# A nanobody meets a tryptophan

A tryptophan sits in a loop beside a helical patch on our target, a Rap1a immunity protein domain-containing protein from Aestuariivirga. Facing it is a 119-residue nanobody. Every structure and binding effect here is computed, not measured.

Target sequence: MIRTSRLLSAALFALAGLAPLPASAGTVTGQQLLSLCTANMWGKGHATEAAECMGYVIGVSDTFNCIESDHGFTWDSGRGVSQPAMVASVVQWLQNHPEALQFEAHRVVGAALQAAFPCK

Starting nanobody: EVQLVESGGGLVQPGGSLRLSCAASGRTSSIYYIGWFRQAPGQEREFVALINWGSGRTDYSDSAKGRFTISRDNAKNTVYLQMNSLKPEDTGVYFCAASTFPNELPDYWGQGTQVTVSS

Folding the sequences together gives this model.
Amino acid sequence: MIRTSRLLSAALFALAGLAPLPASAGTVTGQQLLSLCTANMWGKGHATEAAECMGYVIGVSDTFNCIESDHGFTWDSGRGVSQPAMVASVVQWLQNHPEALQFEAHRVVGAALQAAFPCK
Amino acid sequence: EVQLVESGGGLVQPGGSLRLSCAASGRTSSIYYIGWFRQAPGQEREFVALINWGSGRTDYSDSAKGRFTISRDNAKNTVYLQMNSLKPEDTGVYFCAASTFPNELPDYWGQGTQVTVSS
Repeated sequence: MIRTSRLLSAALFALAGLAPLPASAGTVTGQQLLSLCTANMWGKGHATEAAECMGYVIGVSDTFNCIESDHGFTWDSGRGVSQPAMVASVVQWLQNHPEALQFEAHRVVGAALQAAFPCK
Repeated sequence: EVQLVESGGGLVQPGGSLRLSCAASGRTSSIYYIGWFRQAPGQEREFVALINWGSGRTDYSDSAKGRFTISRDNAKNTVYLQMNSLKPEDTGVYFCAASTFPNELPDYWGQGTQVTVSS
């Protein structure tokens, strides 16, 4: 009924699972980021939301690359990807991963950029 | 490399209707939003309506809601603006516009088609 060797495996994976997660006041979720990044910029009153989206995505993208990972994510920052293309990759990734809408948005950006612009 | 060509403009009386067309060609698979702006003489270009190329979701300016309908014919790569209950305030040059990304203003513009609403 037990439990064969799970103690050793659990201990090893528990240490990996104890890696510090970012503590975040006023945490941006995947849902909030998607809402900002898809606000209708053609109409009036959405320039602030579009700027917040871009600033968030660029800010996170600056924290990691193919040499320095962040939370296990890497991405090819040297490829010359445009800022709008980076945002589009985040939007597309969230639309394909609706379970991630409740995740922390910085993890979403990491996963999306890695998926769209992988390191060689 | 998206080209947009408008048609269907003209002179119409107040209360009348007009249907504008915008034919898209080139790399049309790269379009995210496509839609319409208008510009009256001496005024800034203003948003009228858009449609999401992939999902078909629409959005309208306050002045267009309830009177104008944007639609897309997927087989013809053509977007339509049905304008009903036209008013003199709707007079202007109507531009088809498109963007390749969700968070930016249009990258591509047509040359415009004149709409004149007067008695």

Numbering runs sequentially along each chain. The tryptophan, target Trp42, is surrounded by nanobody Tyr33 in CDR1, Leu50 in CDR2, framework residues Phe37 and Phe47, and Ala97, Ser99 and Pro106 in CDR3. Each variant changes the incumbent, the best nanobody so far, and is judged against it.

## The Asn40–Trp42 loop

Were the nanobody to carry Asp59Ser, how would it fare?

Result: Far worse, by prediction. Asp59 in CDR2 hydrogen-bonds to target Asn40. Serine is shorter and uncharged, so it may be a poorer partner for that amide, though the variant yields no reliable pose to check.

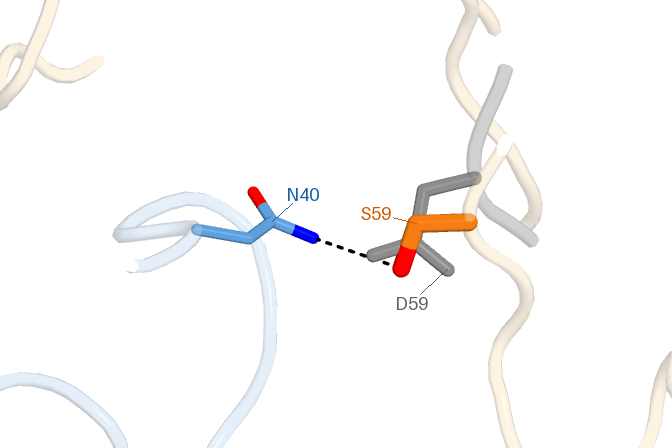
Asp59Ser beside target Asn40, with the old side chain gray, the new one orange and target residues blue. Dashes in these pictures mark polar contacts in a single prediction; only those that persist from model to model count as bonds in the text.

Is Gly35Trp + Pro102Ile a stronger binder, a weaker one, or no different?

Result: A weaker binder, as modelled. Gly35 in CDR1 grazes target Trp42, while Pro102 in CDR3 rests on target Ala88. The new complex is too uncertain to assign blame to either change.

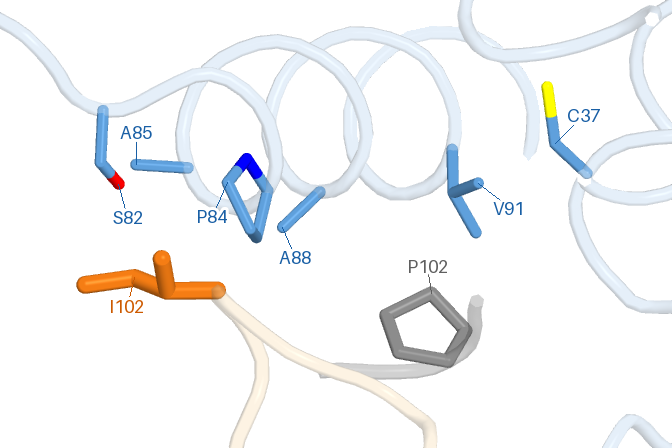
Pro102Ile laid onto the earlier pose, near target Cys37, Ser82, Pro84, Ala85, Ala88 and Val91.

Does Ser99Asn gain or lose affinity?

Result: Neither is predicted. Asparagine, also fairly small and polar, lies against target Trp42 as serine does. Nanobody Glu104 picks up a contact with target Pro84 to no clear benefit, so the starting design stays.

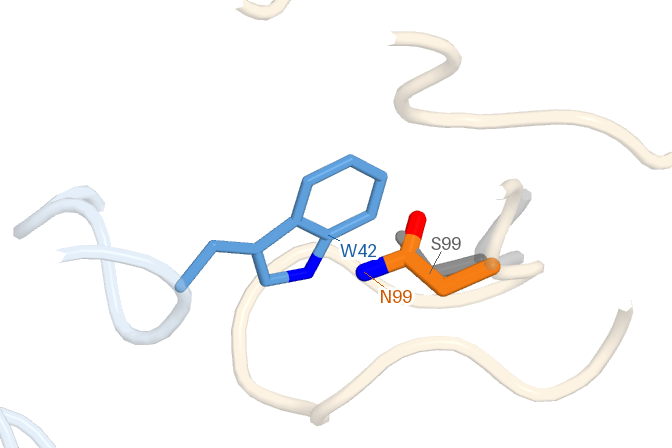
Ser99Asn beside target Trp42.

## CDR3 and the helical patch

Is Asn103Leu + Glu104Thr a help, a hindrance, or neither?

Result: A predicted help, and the new incumbent. Asn103 touches only target Val87, whereas leucine also reaches Cys37, Ala39, Met41, Ala50 and Cys53, a nonpolar pocket that plausibly prefers hydrocarbon to an amide. Thr104 keeps the backbone hydrogen bond to target Trp42 and adds contact with Pro84. Either change, or both, could be responsible.

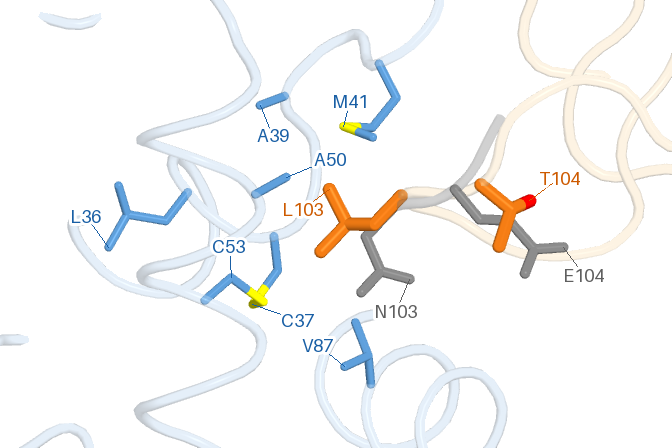
Asn103Leu + Glu104Thr among target Leu36, Cys37, Ala39, Met41, Ala50, Cys53 and Val87.

Is Gly35Arg + Thr104Gly a weaker or stronger partner?

Result: Far weaker, the prediction says, with no dependable pose. Arginine may crowd target Trp42, and glycine at 104 gives up a side chain next to target Pro84 while making the loop more flexible. These effects cannot be separated.

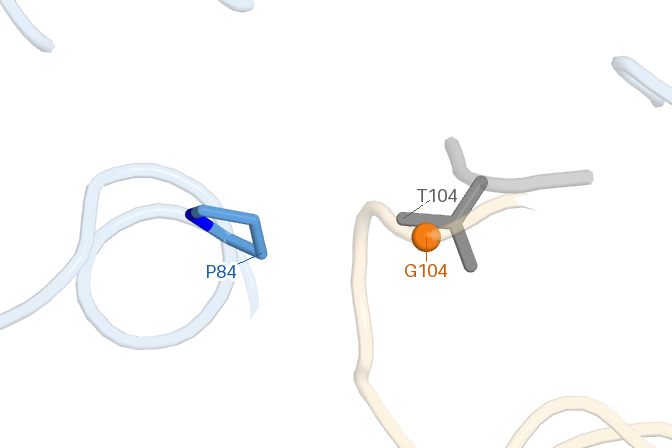
Thr104Gly laid onto the earlier pose, beside target Pro84.

With Leu103Ser, is binding tightened or loosened?

Result: Greatly loosened, as computed. Leu103 nestles among target residues including Met41, Ala50 and Val87, and the serine variant finds no convincing placement. This single change suggests that the pocket needs more nonpolar bulk than serine offers.

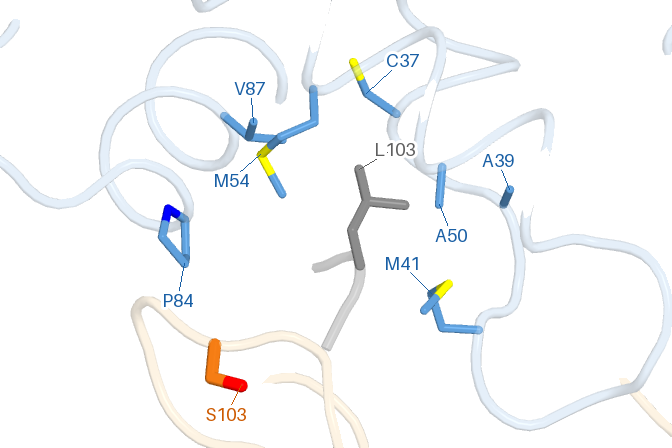
Leu103Ser laid onto the earlier pose, among target Cys37, Ala39, Met41, Ala50, Met54, Pro84 and Val87.

## CDR1 and CDR2 around Trp42

How would the nanobody fare with Tyr33Ile + Asp59His?

Result: It is expected to do far worse. The pair disturbs both Tyr33's packing against target Trp42 and Asp59's hydrogen bond to target Asn40, and no trustworthy pose emerges. Losing aspartate was costly before, but isoleucine may contribute too.

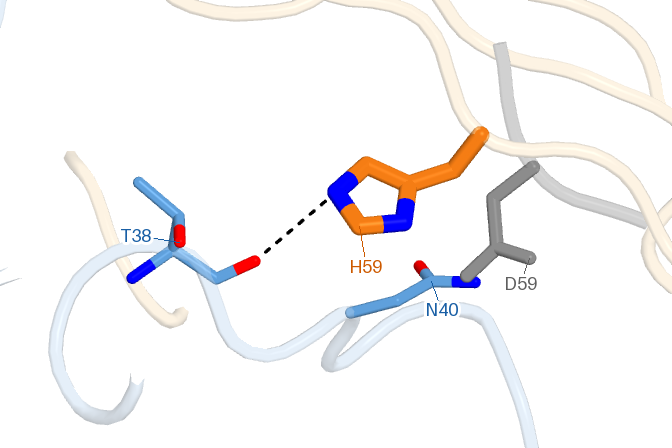
Asp59His beside target Thr38 and Asn40.

Where does Gly35Trp alone belong: stronger, weaker or unchanged?

Result: Among the predicted weaker binders. Glycine only brushes target Trp42, while the new tryptophan meets target Pro84 and Ala88 in a different pose. The original arrangement probably has no room for a second large ring.

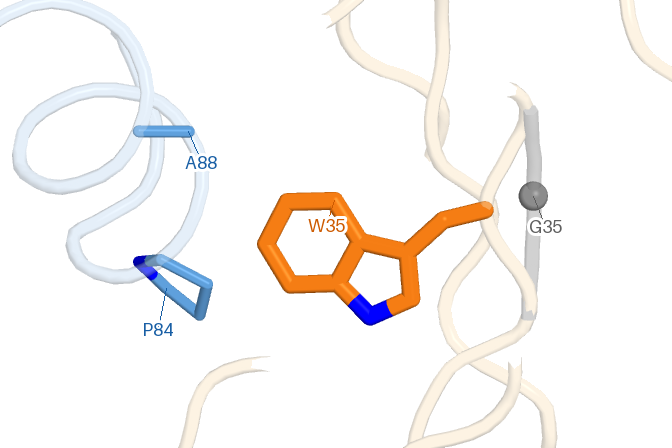
Gly35Trp near target Pro84 and Ala88, with the old binder laid onto the new pose.

Does Ile34Leu lose affinity or gain it?

Result: No real gain or loss is computed. The two side chains are alike in size and chemistry, and each scarcely reaches target Trp42. The incumbent keeps Ile34.

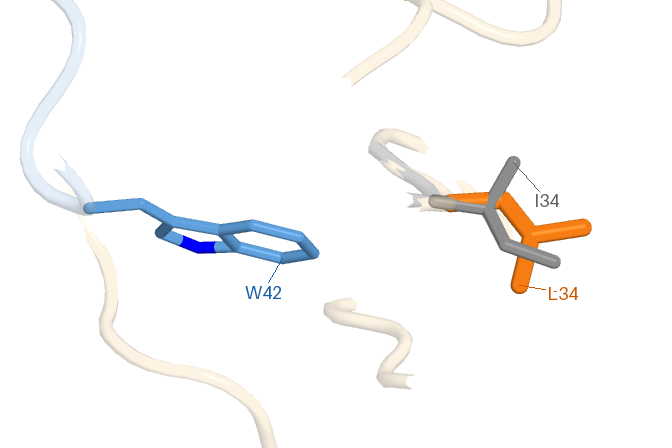
Ile34Leu beside target Trp42.

What is the verdict on Tyr33Asn: help, hindrance or neither?

Result: A help in the model, and it is carried forward. The smaller asparagine still contacts target Trp42. Elsewhere, nanobody Arg57 gains a hydrogen bond to the backbone of target Thr38, and nanobody Pro102 reaches target Val91. Shedding the bulky ring may let the partners settle together better.

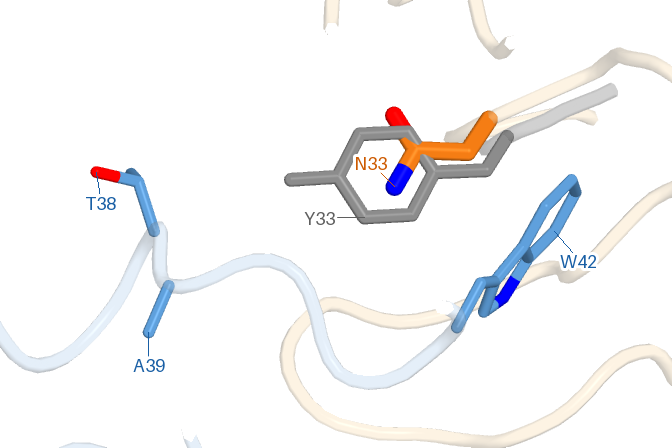
Tyr33Asn near target Thr38, Ala39 and Trp42.

Does Leu50Gln + Phe101Val make a stronger or weaker partner?

Result: Much weaker, by prediction. Gln50 keeps leucine's contacts with target Asn40 and Trp42 and adds a hydrogen bond to Asn40. Val101 retains target Pro84 but loses Ala85.

Nanobody Tyr32 gains a hydrogen bond to the target's Cys37 backbone, and Arg57 trades its bond to the Thr38 backbone for bonds to target Thr38's side chain and Ser35's backbone. Meanwhile, Ser99 leaves target Trp42 and Pro102 leaves target Val91. The extra hydrogen bonds apparently cannot repay the lost packing.

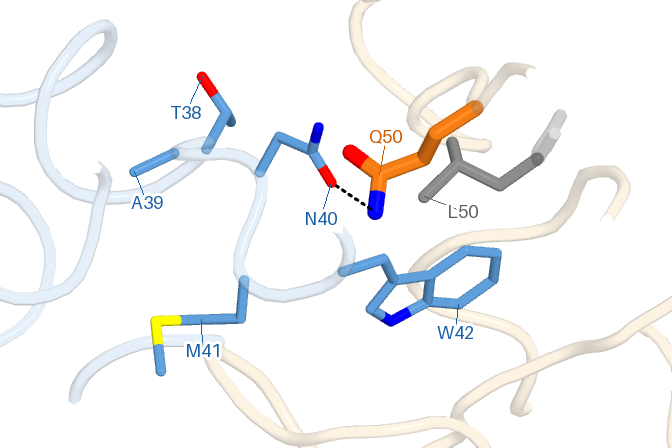
Leu50Gln beside target Thr38, Ala39, Asn40, Met41 and Trp42.

Does Gly35Asn tighten or loosen binding?

Result: It loosens the modelled binding. Asn35 meets target Trp42 more fully than glycine does, but nanobody Asn33 and Leu50 lose that ring, and Phe47 loses target Gly43. Even a modest side chain here seems to displace its neighbours' contacts.

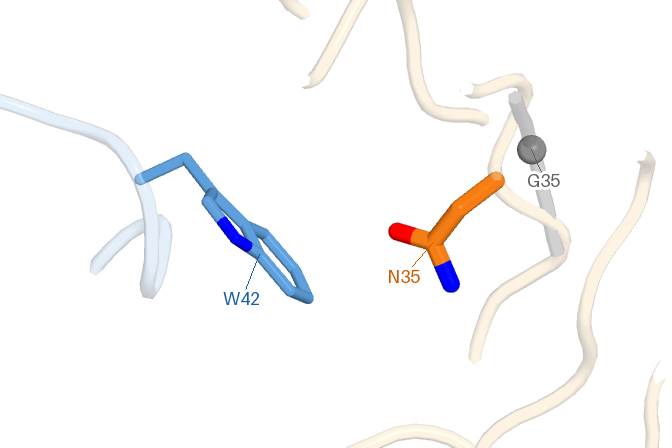
Gly35Asn beside target Trp42.

Were the incumbent to carry Asp59Ser + Ser99Gly, how would it do?

Result: Likely worse, says the prediction. Ser59 still hydrogen-bonds to target Asn40 but no longer packs against it as aspartate does, and Gly99 hardly meets target Trp42. The nanobody's Arg57 bond to Thr38 and Pro102 contact with Val91 also vanish. Preserving the bond to Asn40 is evidently not enough.

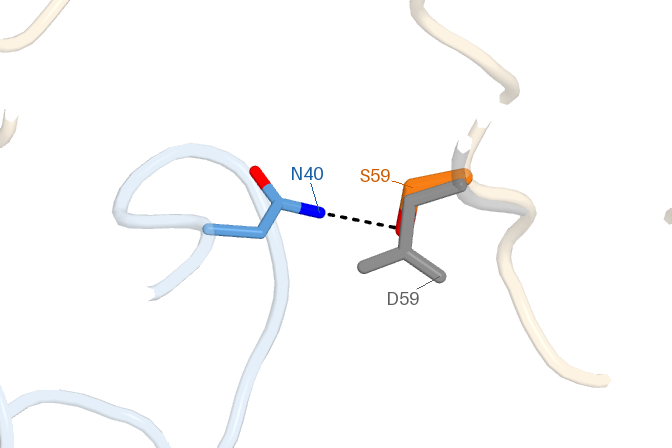
Asp59Ser beside target Asn40.

## The Trp42 cradle and the neighbouring pocket

Which bin takes Ser99Ile: stronger, weaker or no change?

Result: Weaker, as computed. Isoleucine maintains contact with target Trp42, but nanobody Asn33 and Ala97 lose theirs, and Phe47 parts from target Gly43. Since asparagine was tolerated earlier, isoleucine's branching close to the backbone may be the obstacle.

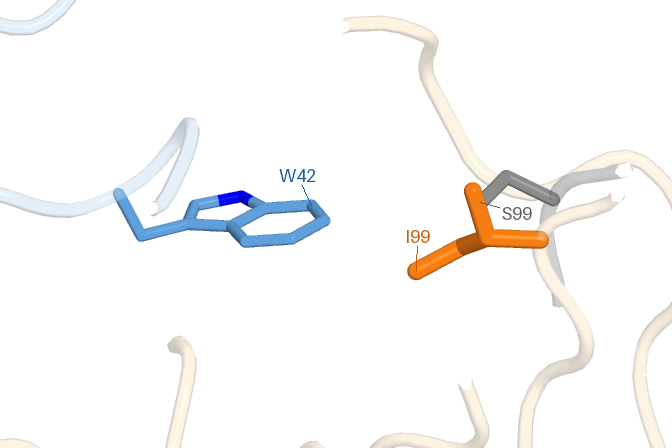
Ser99Ile beside target Trp42.

Is affinity gained or lost with Asn33Arg + Gly35Lys?

Result: A large loss is predicted, and the pose is unresolved. Asn33 lies against target Trp42 and Gly35 just skims it. Two long, positively charged replacements probably crowd the ring and repel each other.

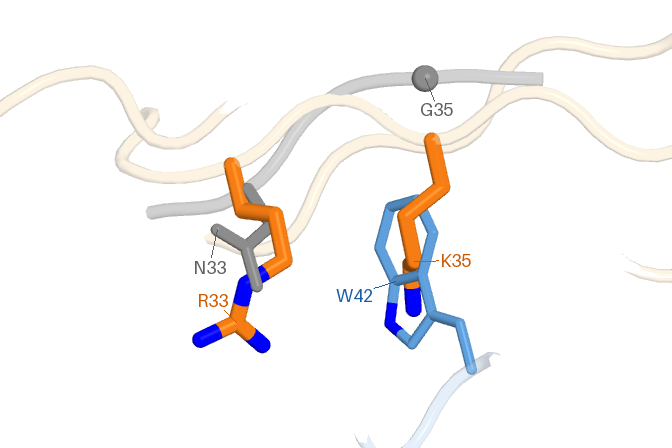
Asn33Arg + Gly35Lys laid onto the earlier pose, beside target Trp42.

Does Leu103Ile help or hinder?

Result: Neither, really, in the model. Isoleucine keeps target Cys37, Ala50, Cys53, Met54 and Val87 while dropping Ala39 and Met41, and nanobody Arg57 loses its bond to target Thr38. Similar nonpolar bulk appears sufficient. The incumbent retains leucine.

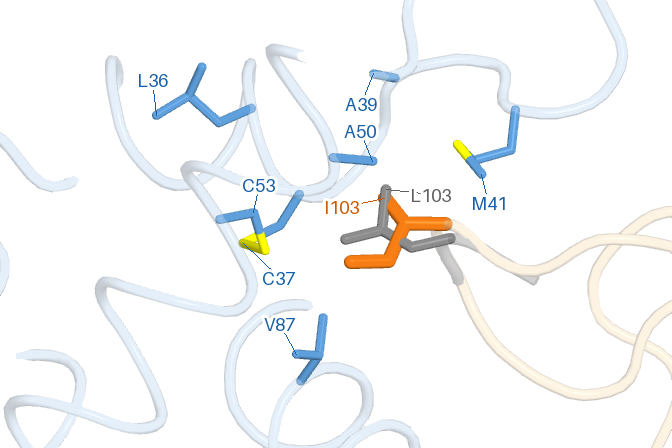
Leu103Ile among target Leu36, Cys37, Ala39, Met41, Ala50, Cys53 and Val87.

Is the Asn33His + Leu50Met variant a weaker or stronger partner?

Result: Far weaker, as predicted. Both new residues still touch target Trp42, and Met50 keeps target Asn40, but Arg57 and Pro102 lose their holds on target Thr38 and Val91. The contacts alone do not explain so large a drop.

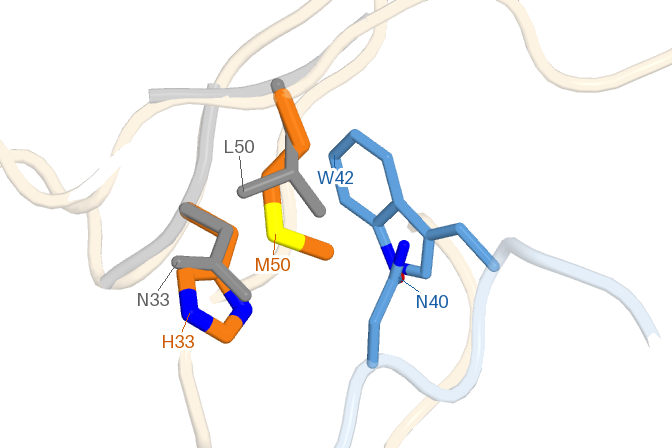
Asn33His + Leu50Met beside target Asn40 and Trp42.

## The whole interface

The best design carries Tyr33Asn + Asn103Leu + Glu104Thr. It is predicted to bind far better than the start, with moderate confidence in the modelled interface.

Final nanobody: EVQLVESGGGLVQPGGSLRLSCAASGRTSSIYNIGWFRQAPGQEREFVALINWGSGRTDYSDSAKGRFTISRDNAKNTVYLQMNSLKPEDTGVYFCAASTFPLTLPDYWGQGTQVTVSS

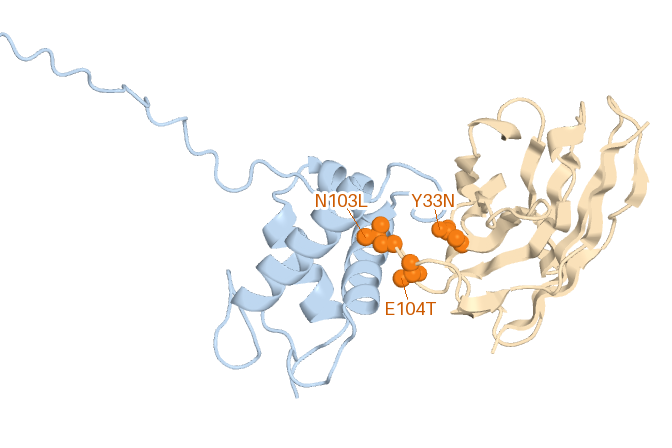
The final complex, with the target pale blue, the nanobody pale orange and side chains that differ from the start as orange spheres.

The predictions favor a binder that cradles target Trp42 without crowding it. Nanobody Phe37, Phe47, Leu50, Ala97 and Pro106 supply nonpolar walls, with asparagine at 33, glycine at 35 and a small polar residue at 99. Nearby, Asp59 engages target Asn40, and Thr104 makes a backbone hydrogen bond to target Trp42 while touching Pro84.

They also favor leucine or isoleucine at 103 to fill the target's nonpolar pocket, with Phe101 and Pro102 lying along the target helix from Pro84 to Val91.

They argue against added bulk at 35, isoleucine at 99, serine at 103 and replacing Asp59. Changes to Leu50 and Phe101 also fare badly, though only pairs were tried. On this target, a new contact or hydrogen bond seems a poor bargain when it costs the packing around the tryptophan.